Researcher: The target is a HEAT repeat-containing protein from Saccharicrinis carchari: MRVEELIQVFGTENGKDREKAREALVKIGKGAIASLLALLEHPKYIYRWEAMMTLKDVEDESLVPVFIEKLTDKEHDIRWIAAEGLIRQGAKSIKPLLYLLIEKSESVFVVAGAHHVFYVLKKNNQLPKGFLYDDIMPLLENTRHTEQLKVAGYKLLHEIGAS

The starting design is a 90-residue minibinder: SVSPEQRAALLREMPDVLAEFPEDIRGIARRAARGAGGDPSPEEAEEGRDPDDRPFERDEGHRKLVLSQFRYAAEKAVDRLSRLRKKLAQ

Here is the predicted structure of the unmutated complex.
Amino acid sequence: MRVEELIQVFGTENGKDREKAREALVKIGKGAIASLLALLEHPKYIYRWEAMMTLKDVEDESLVPVFIEKLTDKEHDIRWIAAEGLIRQGAKSIKPLLYLLIEKSESVFVVAGAHHVFYVLKKNNQLPKGFLYDDIMPLLENTRHTEQLKVAGYKLLHEIGAS
Amino acid sequence: SVSPEQRAALLREMPDVLAEFPEDIRGIARRAARGAGGDPSPEEAEEGRDPDDRPFERDEGHRKLVLSQFRYAAEKAVDRLSRLRKKLAQ
């Protein structure tokens, strides 16, 4: 079934049909990415939501910048799904996320998204040696630690780069 | 048993911990409990949401997403309280 035909299913009311379309698009993988990315700008929320739900299950490093951008989306589900997408990409998400934290350490959305990603990567044993989990995670529980968080972010980037 | 100092510290932290369960997590949990086809609550209707723009909120996949969001928030809160309790026990 063609990518464009599967995407049209996202506009239908049957949730089982939309789920099967997502699964089929994930199986296509790289060949579906460009079309799914275009849907992230669709005026109807259902298309943006279904595109993000699909993309989070595609393992492709080129998606990391997209998920980083969506951590500050206006919709809570989109922010949550973006974090899930970063988790799927694994350790490749860590440095980009640390750069984002340093840049936007005062953002509630960025701080919450980072906590979510690092928490799950820790549970999955996907954090590299030298990642100072116990140092950074308390700084991610609110936005009252912006300067300390920037310092911790730079320190982690250095430790990860040195190994 | 909890010392007077430990109880006072826990009481100071509880508002911050409860604030990490934002209104949208509680609203999401209520929507998941209604399942597919449920009518919006009066509170949701008053928020100005258009349920026709959000048909996925009645899907099984969305319900699983909401449960994951709730579990994460609860685990985060437990970890924060556990660290506070250890700090106060010293």

Where does it sit?

Modeller: Across several target helices. The binder's third helix lays H62, L65, Q69 and Y72 along a largely aromatic surface formed by target W49, W80, H115, H116 and Y119, then reaches target E141 with R80 and R83. The preceding binder loop rests on target Y45 and I46. All structures and changes in binding here are computed predictions, with nothing measured in the lab.

Researcher: Taking that as the working design, is F56Y + G61R + H62D beneficial, detrimental or neutral? I'll call these edits F56→Y + G61→R + H62→D.

Modeller: Strongly detrimental, as predicted. Binder F56 packs against target Y45, I46 and W49, whereas the tyrosine lies against target E13. Binder R61 and D62 form salt bridges to target E19 and R22, but position 62 gives up target W49 and D77. The new charge pairs apparently cannot replace the lost packing.

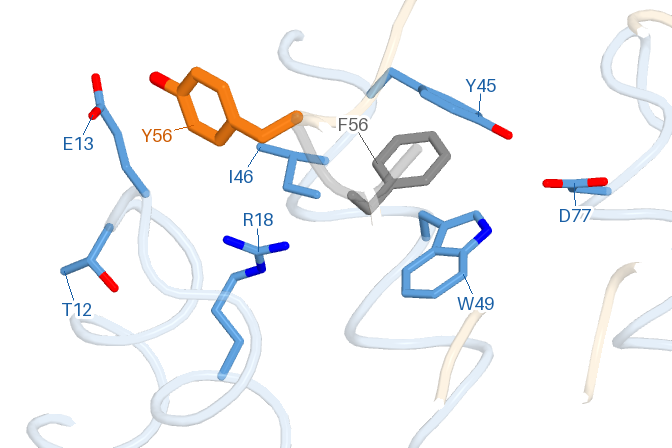
F56→Y with target T12, E13, R18, Y45, I46, W49 and D77; in close-ups the old side chain is gray, the new one orange and target residues blue. Only one of the repeated predictions is pictured each time, with dashes for its possible hydrogen bonds; the discussion ignores those that don't recur across predictions.

Researcher: Does I28→H + D53→W + S68→W improve affinity?

Modeller: No, predicted affinity drops. Binder W68 packs on target W80 and V120 and hydrogen-bonds to E84, where serine only grazes W80. However, the tryptophan at binder 53 loses the aspartate's contact with target Y45. Position 28 stays off the interface, so any effect there is probably indirect.

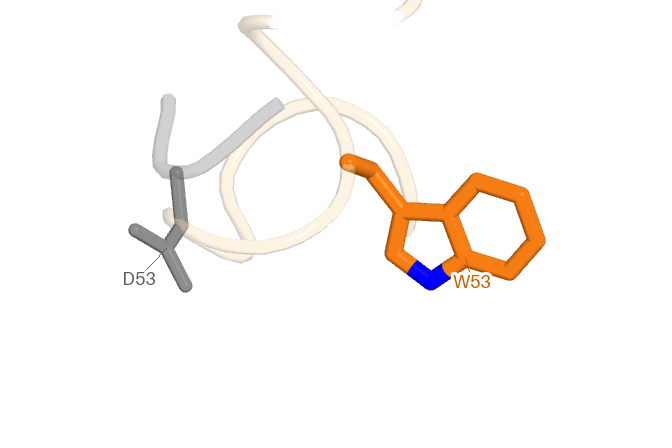
D53→W, with the old binder laid onto the new pose and no target residue close enough to draw.

Researcher: Statement: G61→R + H62→D alone would impair recognition. True?

Modeller: True, the prediction is plainly worse. Binder R61 finds no stable partner, and D62 stays against target W49 without histidine's hydrogen bond to D77. The loss is smaller than with F56→Y included, suggesting that the tyrosine adds a cost in this setting.

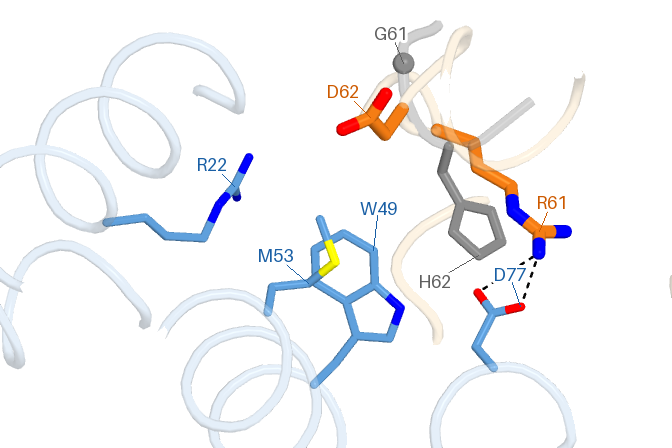
G61→R + H62→D with target R22, W49, M53 and D77, the old binder laid onto the new pose.

Researcher: Imagine a version differing only by R80→P + R83→I. How would its affinity compare?

Modeller: It is predicted to be far lower, and the binder cannot be placed reliably. Both binder arginines form salt bridges with target E141, which neither replacement can do. Proline also lacks the backbone hydrogen a helix needs, so charge and helix shape may both suffer.

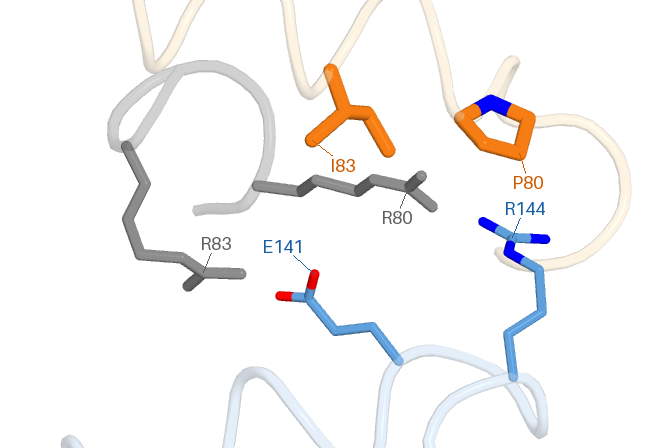
R80→P + R83→I with target E141 and R144, the variant laid onto the earlier design's pose.

Researcher: Would P22→E + H62→D compromise the hold on the target?

Modeller: Unlikely; the modelled hold tightens, and this becomes the working design. Binder E22 has no stable target contact, and D62 keeps W49 while dropping the bond to D77. The pose shifts: binder R31 now pairs with target D77 and packs and hydrogen-bonds with H76, while binder D59 leaves target R18. That rearrangement may explain the gain, but neither edit can claim it alone.

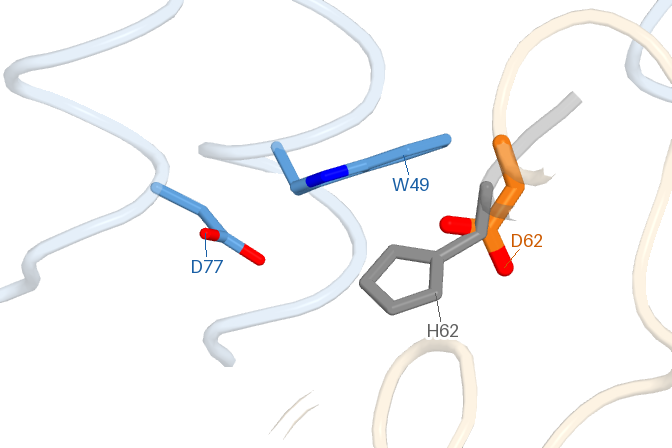
H62→D with target W49 and D77.

Researcher: Is R31→Y + E57→Y an upgrade or a downgrade?

Modeller: A large predicted downgrade. Binder Y31 touches target D77 but loses arginine's salt bridge and its hold on H76. Binder E57 uses its backbone to hydrogen-bond with target E13 and R18, while Y57 merely brushes R18. Polar anchors seem to be lost in both the first helix and the loop.

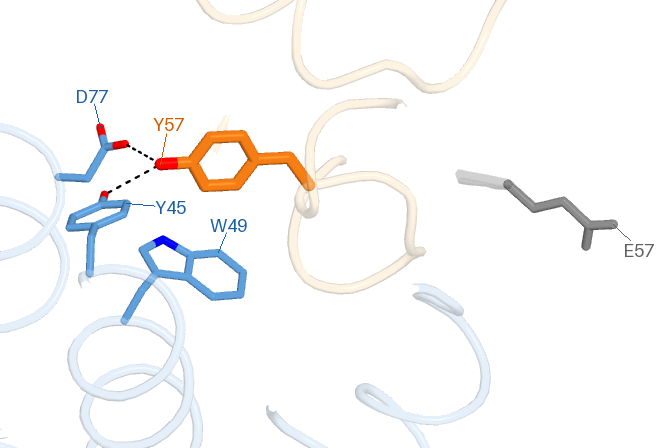
E57→Y with target Y45, W49 and D77, the old binder laid onto the new pose.

Researcher: Which label fits D53→R + E57→N + Y72→T: beneficial, detrimental or neutral?

Modeller: Severely detrimental in the prediction, which settles on no reliable arrangement. Binder Y72 packs among target W80, H115, H116 and Y119, hydrogen-bonding to H115 and the H116 backbone. Threonine is probably too short for that. Yet binder D53, now against target K44 and Y45, also reverses charge, and the E57 anchor changes, so the blame cannot be assigned.

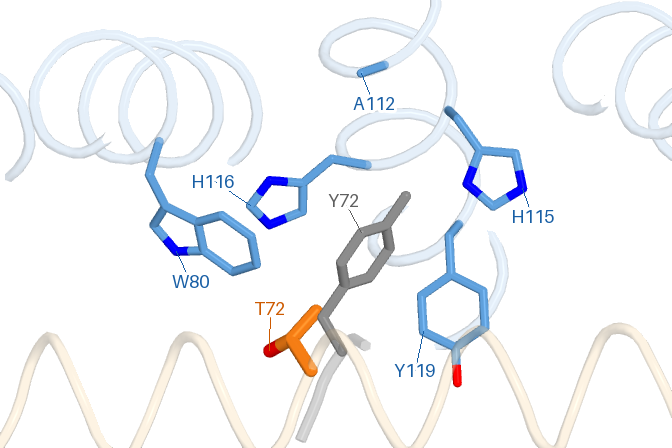
Y72→T with target W80, A112, H115, H116 and Y119.

Researcher: Does E44→R + R49→W raise affinity?

Modeller: No, predicted affinity is steady, and the working design stays. Binder R44 turns a like-charge approach to target E75 into a salt bridge, but sits near target R48. Binder W49 loses arginine's bridge to that same E75 and its packing on Y45. The gains and losses plausibly cancel.

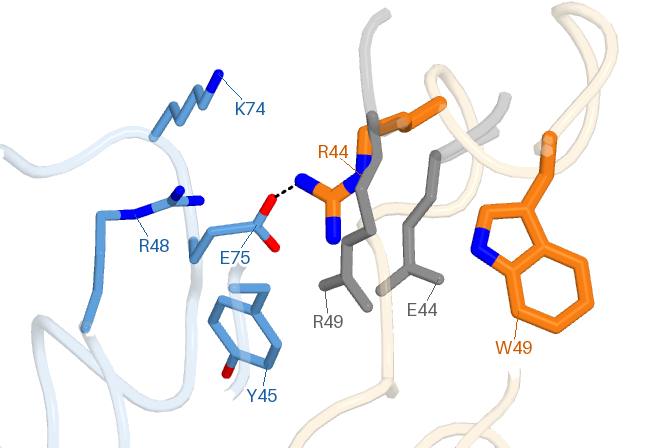
E44→R + R49→W with target Y45, R48, K74 and E75.

Researcher: Is it true that G61→N + Q69→A would impair recognition?

Modeller: True, and the predicted loss is large. Binder A69 still touches target W80 but cannot make glutamine's hydrogen bond to D77. Binder N61 only skims target E19, R22 and M53, losing glycine's backbone bond to E19. Binder S68's bond to W80 goes too, suggesting that the third helix sits less well.

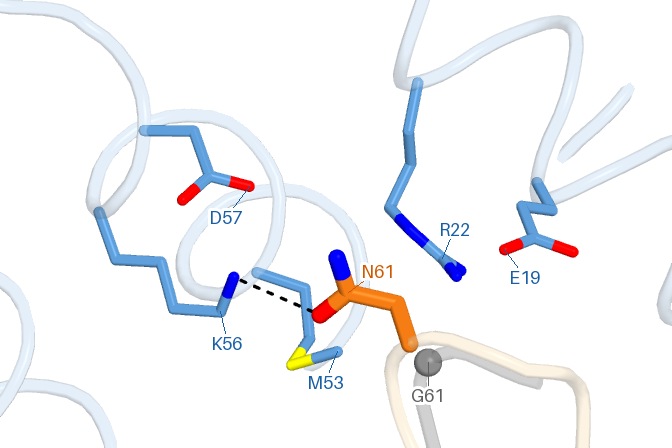
G61→N with target E19, R22, M53, K56 and D57.

Researcher: How would affinity compare with only E13→Y + G37→E changed?

Modeller: It is expected to be lower. Binder E13 hardly reaches target R144, and neither new side chain has a stable partner, so direct contacts explain little. Binder E60 and G61 lose their backbone bonds to target E19, perhaps because replacing a flexible glycine alters the loop.

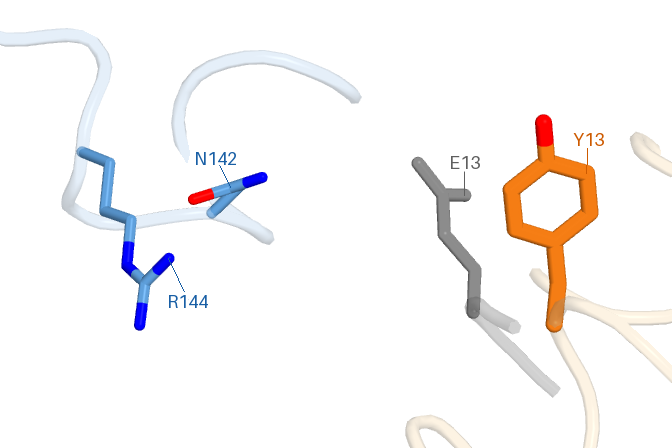
Binder E13→Y with target N142 and R144.

Researcher: Would A36→P + P40→S + K76→T weaken the hold?

Modeller: Unlikely; it is predicted to tighten, and these edits carry forward. Binder P36 packs on target W49 and S40 hydrogen-bonds to target E75, both from previously unengaged loop positions. Binder T76 keeps lysine's contact with target H115 and adds Y119. Some contacts with target Y45 fade, but compact residues against aromatic rings seem to suit this surface. Any of the edits could contribute.

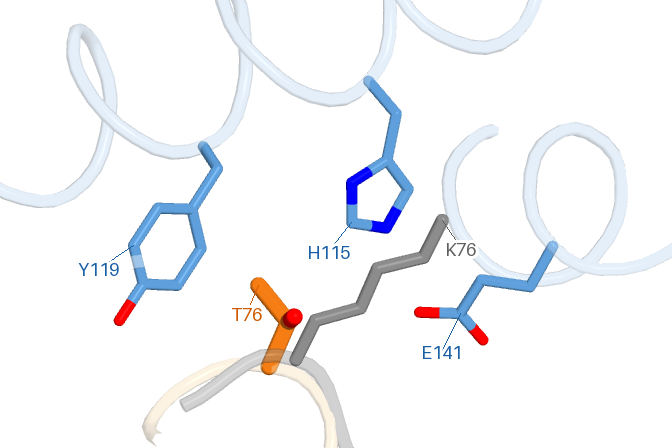
K76→T with target H115, Y119 and E141.

Researcher: Upgrade or downgrade for R31→D + G37→M + E57→D?

Modeller: A downgrade, by the prediction. Binder D31 loses target H76 and D77, as one might expect of an acid replacing an aspartate's positive partner. Binder D57 keeps its backbone bonds but loses the packing on target E13 and the bond to G15. Binder M37 only grazes target Y45 and I46, and the new P36 and S40 contacts disappear.

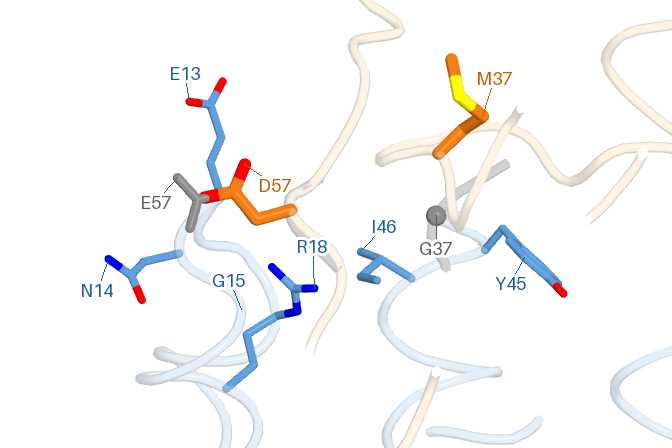
E57→D and G37→M with target E13, N14, G15, R18, Y45 and I46.

Researcher: Is D39→E + E57→L + E60→F beneficial, detrimental or neutral?

Modeller: Detrimental in the model. Binder E39 leaves target Y45, L57 loses glutamate's whole network around target E13, G15 and R18, and F60 brushes target K16 instead of bonding to E19. Many of the lost bonds involve the binder's backbone, so greasy side chains may be changing how the loop sits.

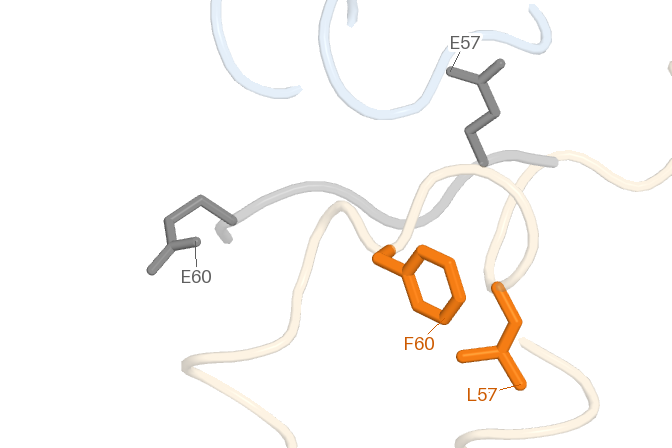
E57→L and E60→F, with the old binder laid onto the new pose and no target residue close enough to draw.

Researcher: Does affinity improve with S41→N + D59→S + G61→R?

Modeller: No, computed affinity is about level, so these edits are left behind. Binder S59 swaps aspartate's nearness to target E19 and E50 for a hydrogen bond to E19, and binder D62 takes over the bridge to target R22. Binder R61 pairs with target D57 but approaches K56, while N41 stays clear. Arginine at 61 can apparently be accommodated with these neighbours.

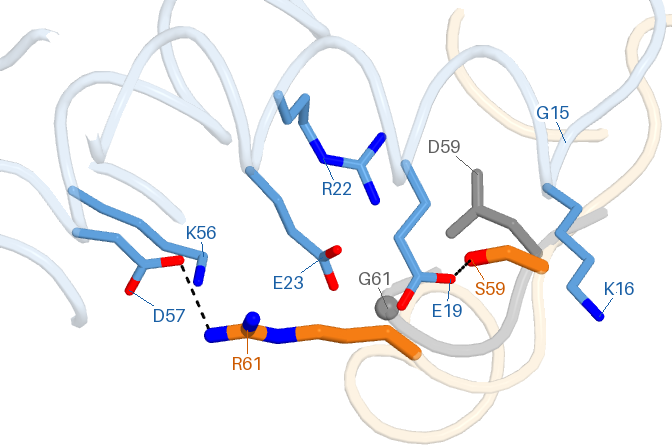
D59→S and G61→R with target G15, K16, E19, R22, E23, K56 and D57.

Researcher: Statement: D16→E + D39→P + F56→Y would impair recognition. True?

Modeller: Not true; predicted recognition holds steady. In this pose binder F56 lies against target G11, T12, E13, R18 and I46, and tyrosine keeps all but G11. Binder P39 gives up target Y45 but removes an acid near target E75, while E16 just reaches target R144. The working design is unchanged.

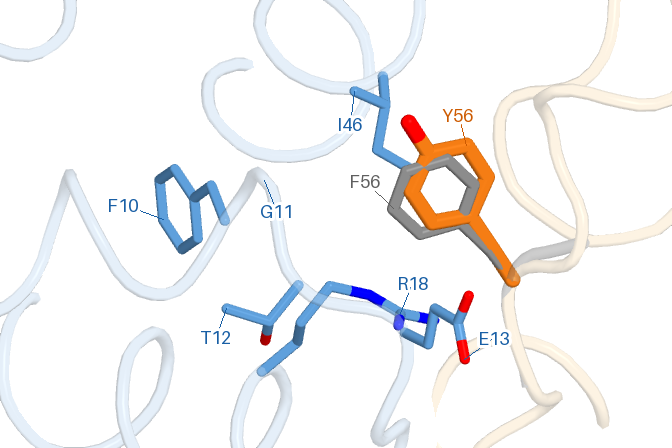
F56→Y with target F10, G11, T12, E13, R18 and I46.

Researcher: Picture a variant with P36→Y + F56→N + T76→L. How does its affinity compare?

Modeller: Lower, the model predicts. Binder N56 retains only target E13, probably because a small amide cannot cover what a ring does. Binder Y36 moves from target W49 to Y45 and I46, and L76 keeps target H115 but loses Y119. Binder Y72 also stops packing on H115, so the losses are spread out.

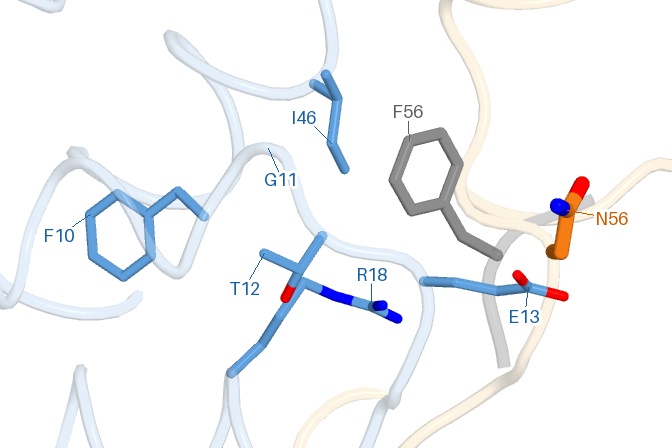
F56→N with target F10, G11, T12, E13, R18 and I46.

Researcher: Would D39→P + F56→Y, without the edit at 16, compromise the hold?

Modeller: Unlikely; the predicted hold stays about the same, and so does the working design. Binder Y56 packs on target T12, R18 and I46, while P39 lightly touches target Y45 and E75. Tyrosine seems acceptable here, unlike in the starting design, where the ring occupies a different spot.

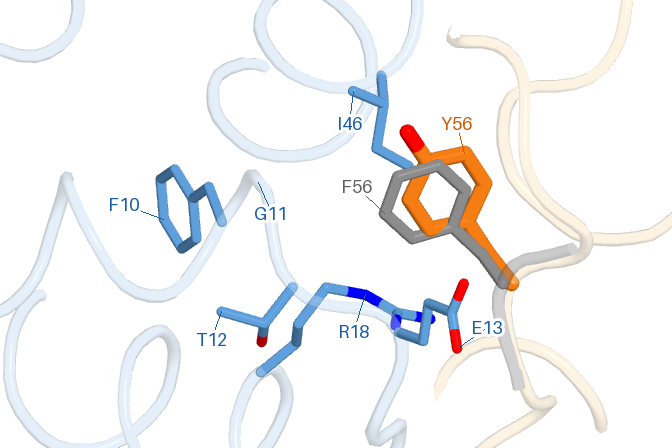
F56→Y with target F10, G11, T12, E13, R18 and I46.

Researcher: Is P36→E + G37→W + D59→Y an upgrade or a downgrade?

Modeller: A predicted downgrade. Binder E36 loses target W49, W37 scarcely meets target E75, and Y59 abandons aspartate's contacts with target G15, E19 and R22. The bonds from binder S40, E60 and G61 go as well, suggesting that the larger side chains unsettle the loop.

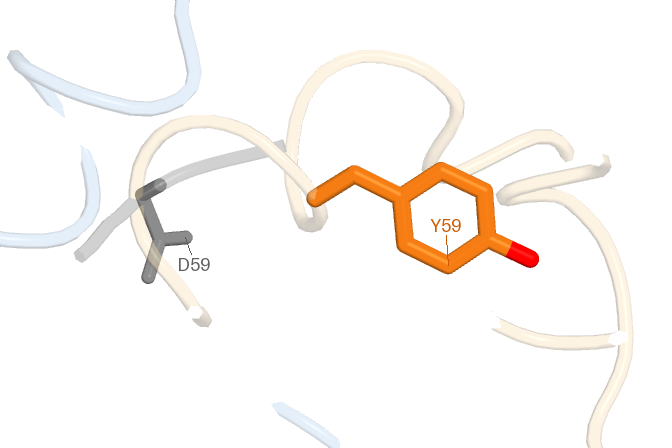
D59→Y, with the old binder laid onto the new pose and no target residue close enough to draw.

Researcher: Which design is best overall?

Modeller: The one carrying P22→E + A36→P + P40→S + H62→D + K76→T, predicted to bind far better than the start, with a confidently modelled interface: SVSPEQRAALLREMPDVLAEFEEDIRGIARRAARGPGGDSSPEEAEEGRDPDDRPFERDEGDRKLVLSQFRYAAETAVDRLSRLRKKLAQ

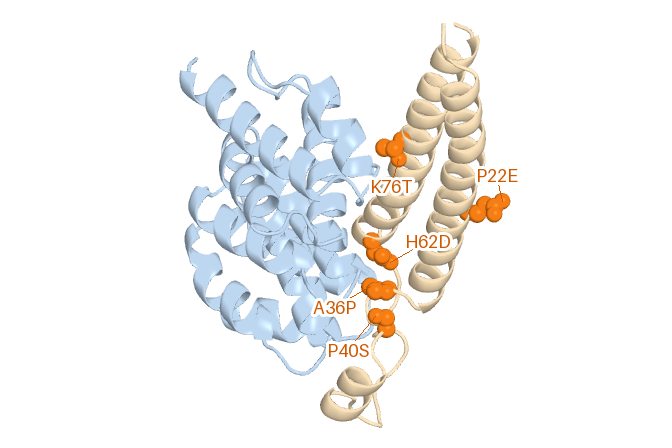
The final complex, with the target pale blue, the binder pale orange and side chains that differ from the start as orange spheres.

Researcher: What does this target want from a binder?

Modeller: The predictions favor a helix along its aromatic surface, with binder L65 on target M53, W80 and I81, Y72 among W80, H115, H116 and Y119, and compact T76 beside it. Target D77 suits a hydrogen-bond donor at binder 69 and an arginine at 31, while target E141 suits arginines at 80 and 83.

In the binder's loop, they favor P36 on target W49, S40 beside target E75, an aromatic ring at 56, and E57 holding the target's E13 to R18 stretch. They disfavor variants that add bulk at binder 36, 37, 53 or 59, replace E57, shorten Q69 or Y72, remove the charge at 31, or put proline at 80. Since the edits come in groups, each preference is an inference that depends on its neighbours and the pose.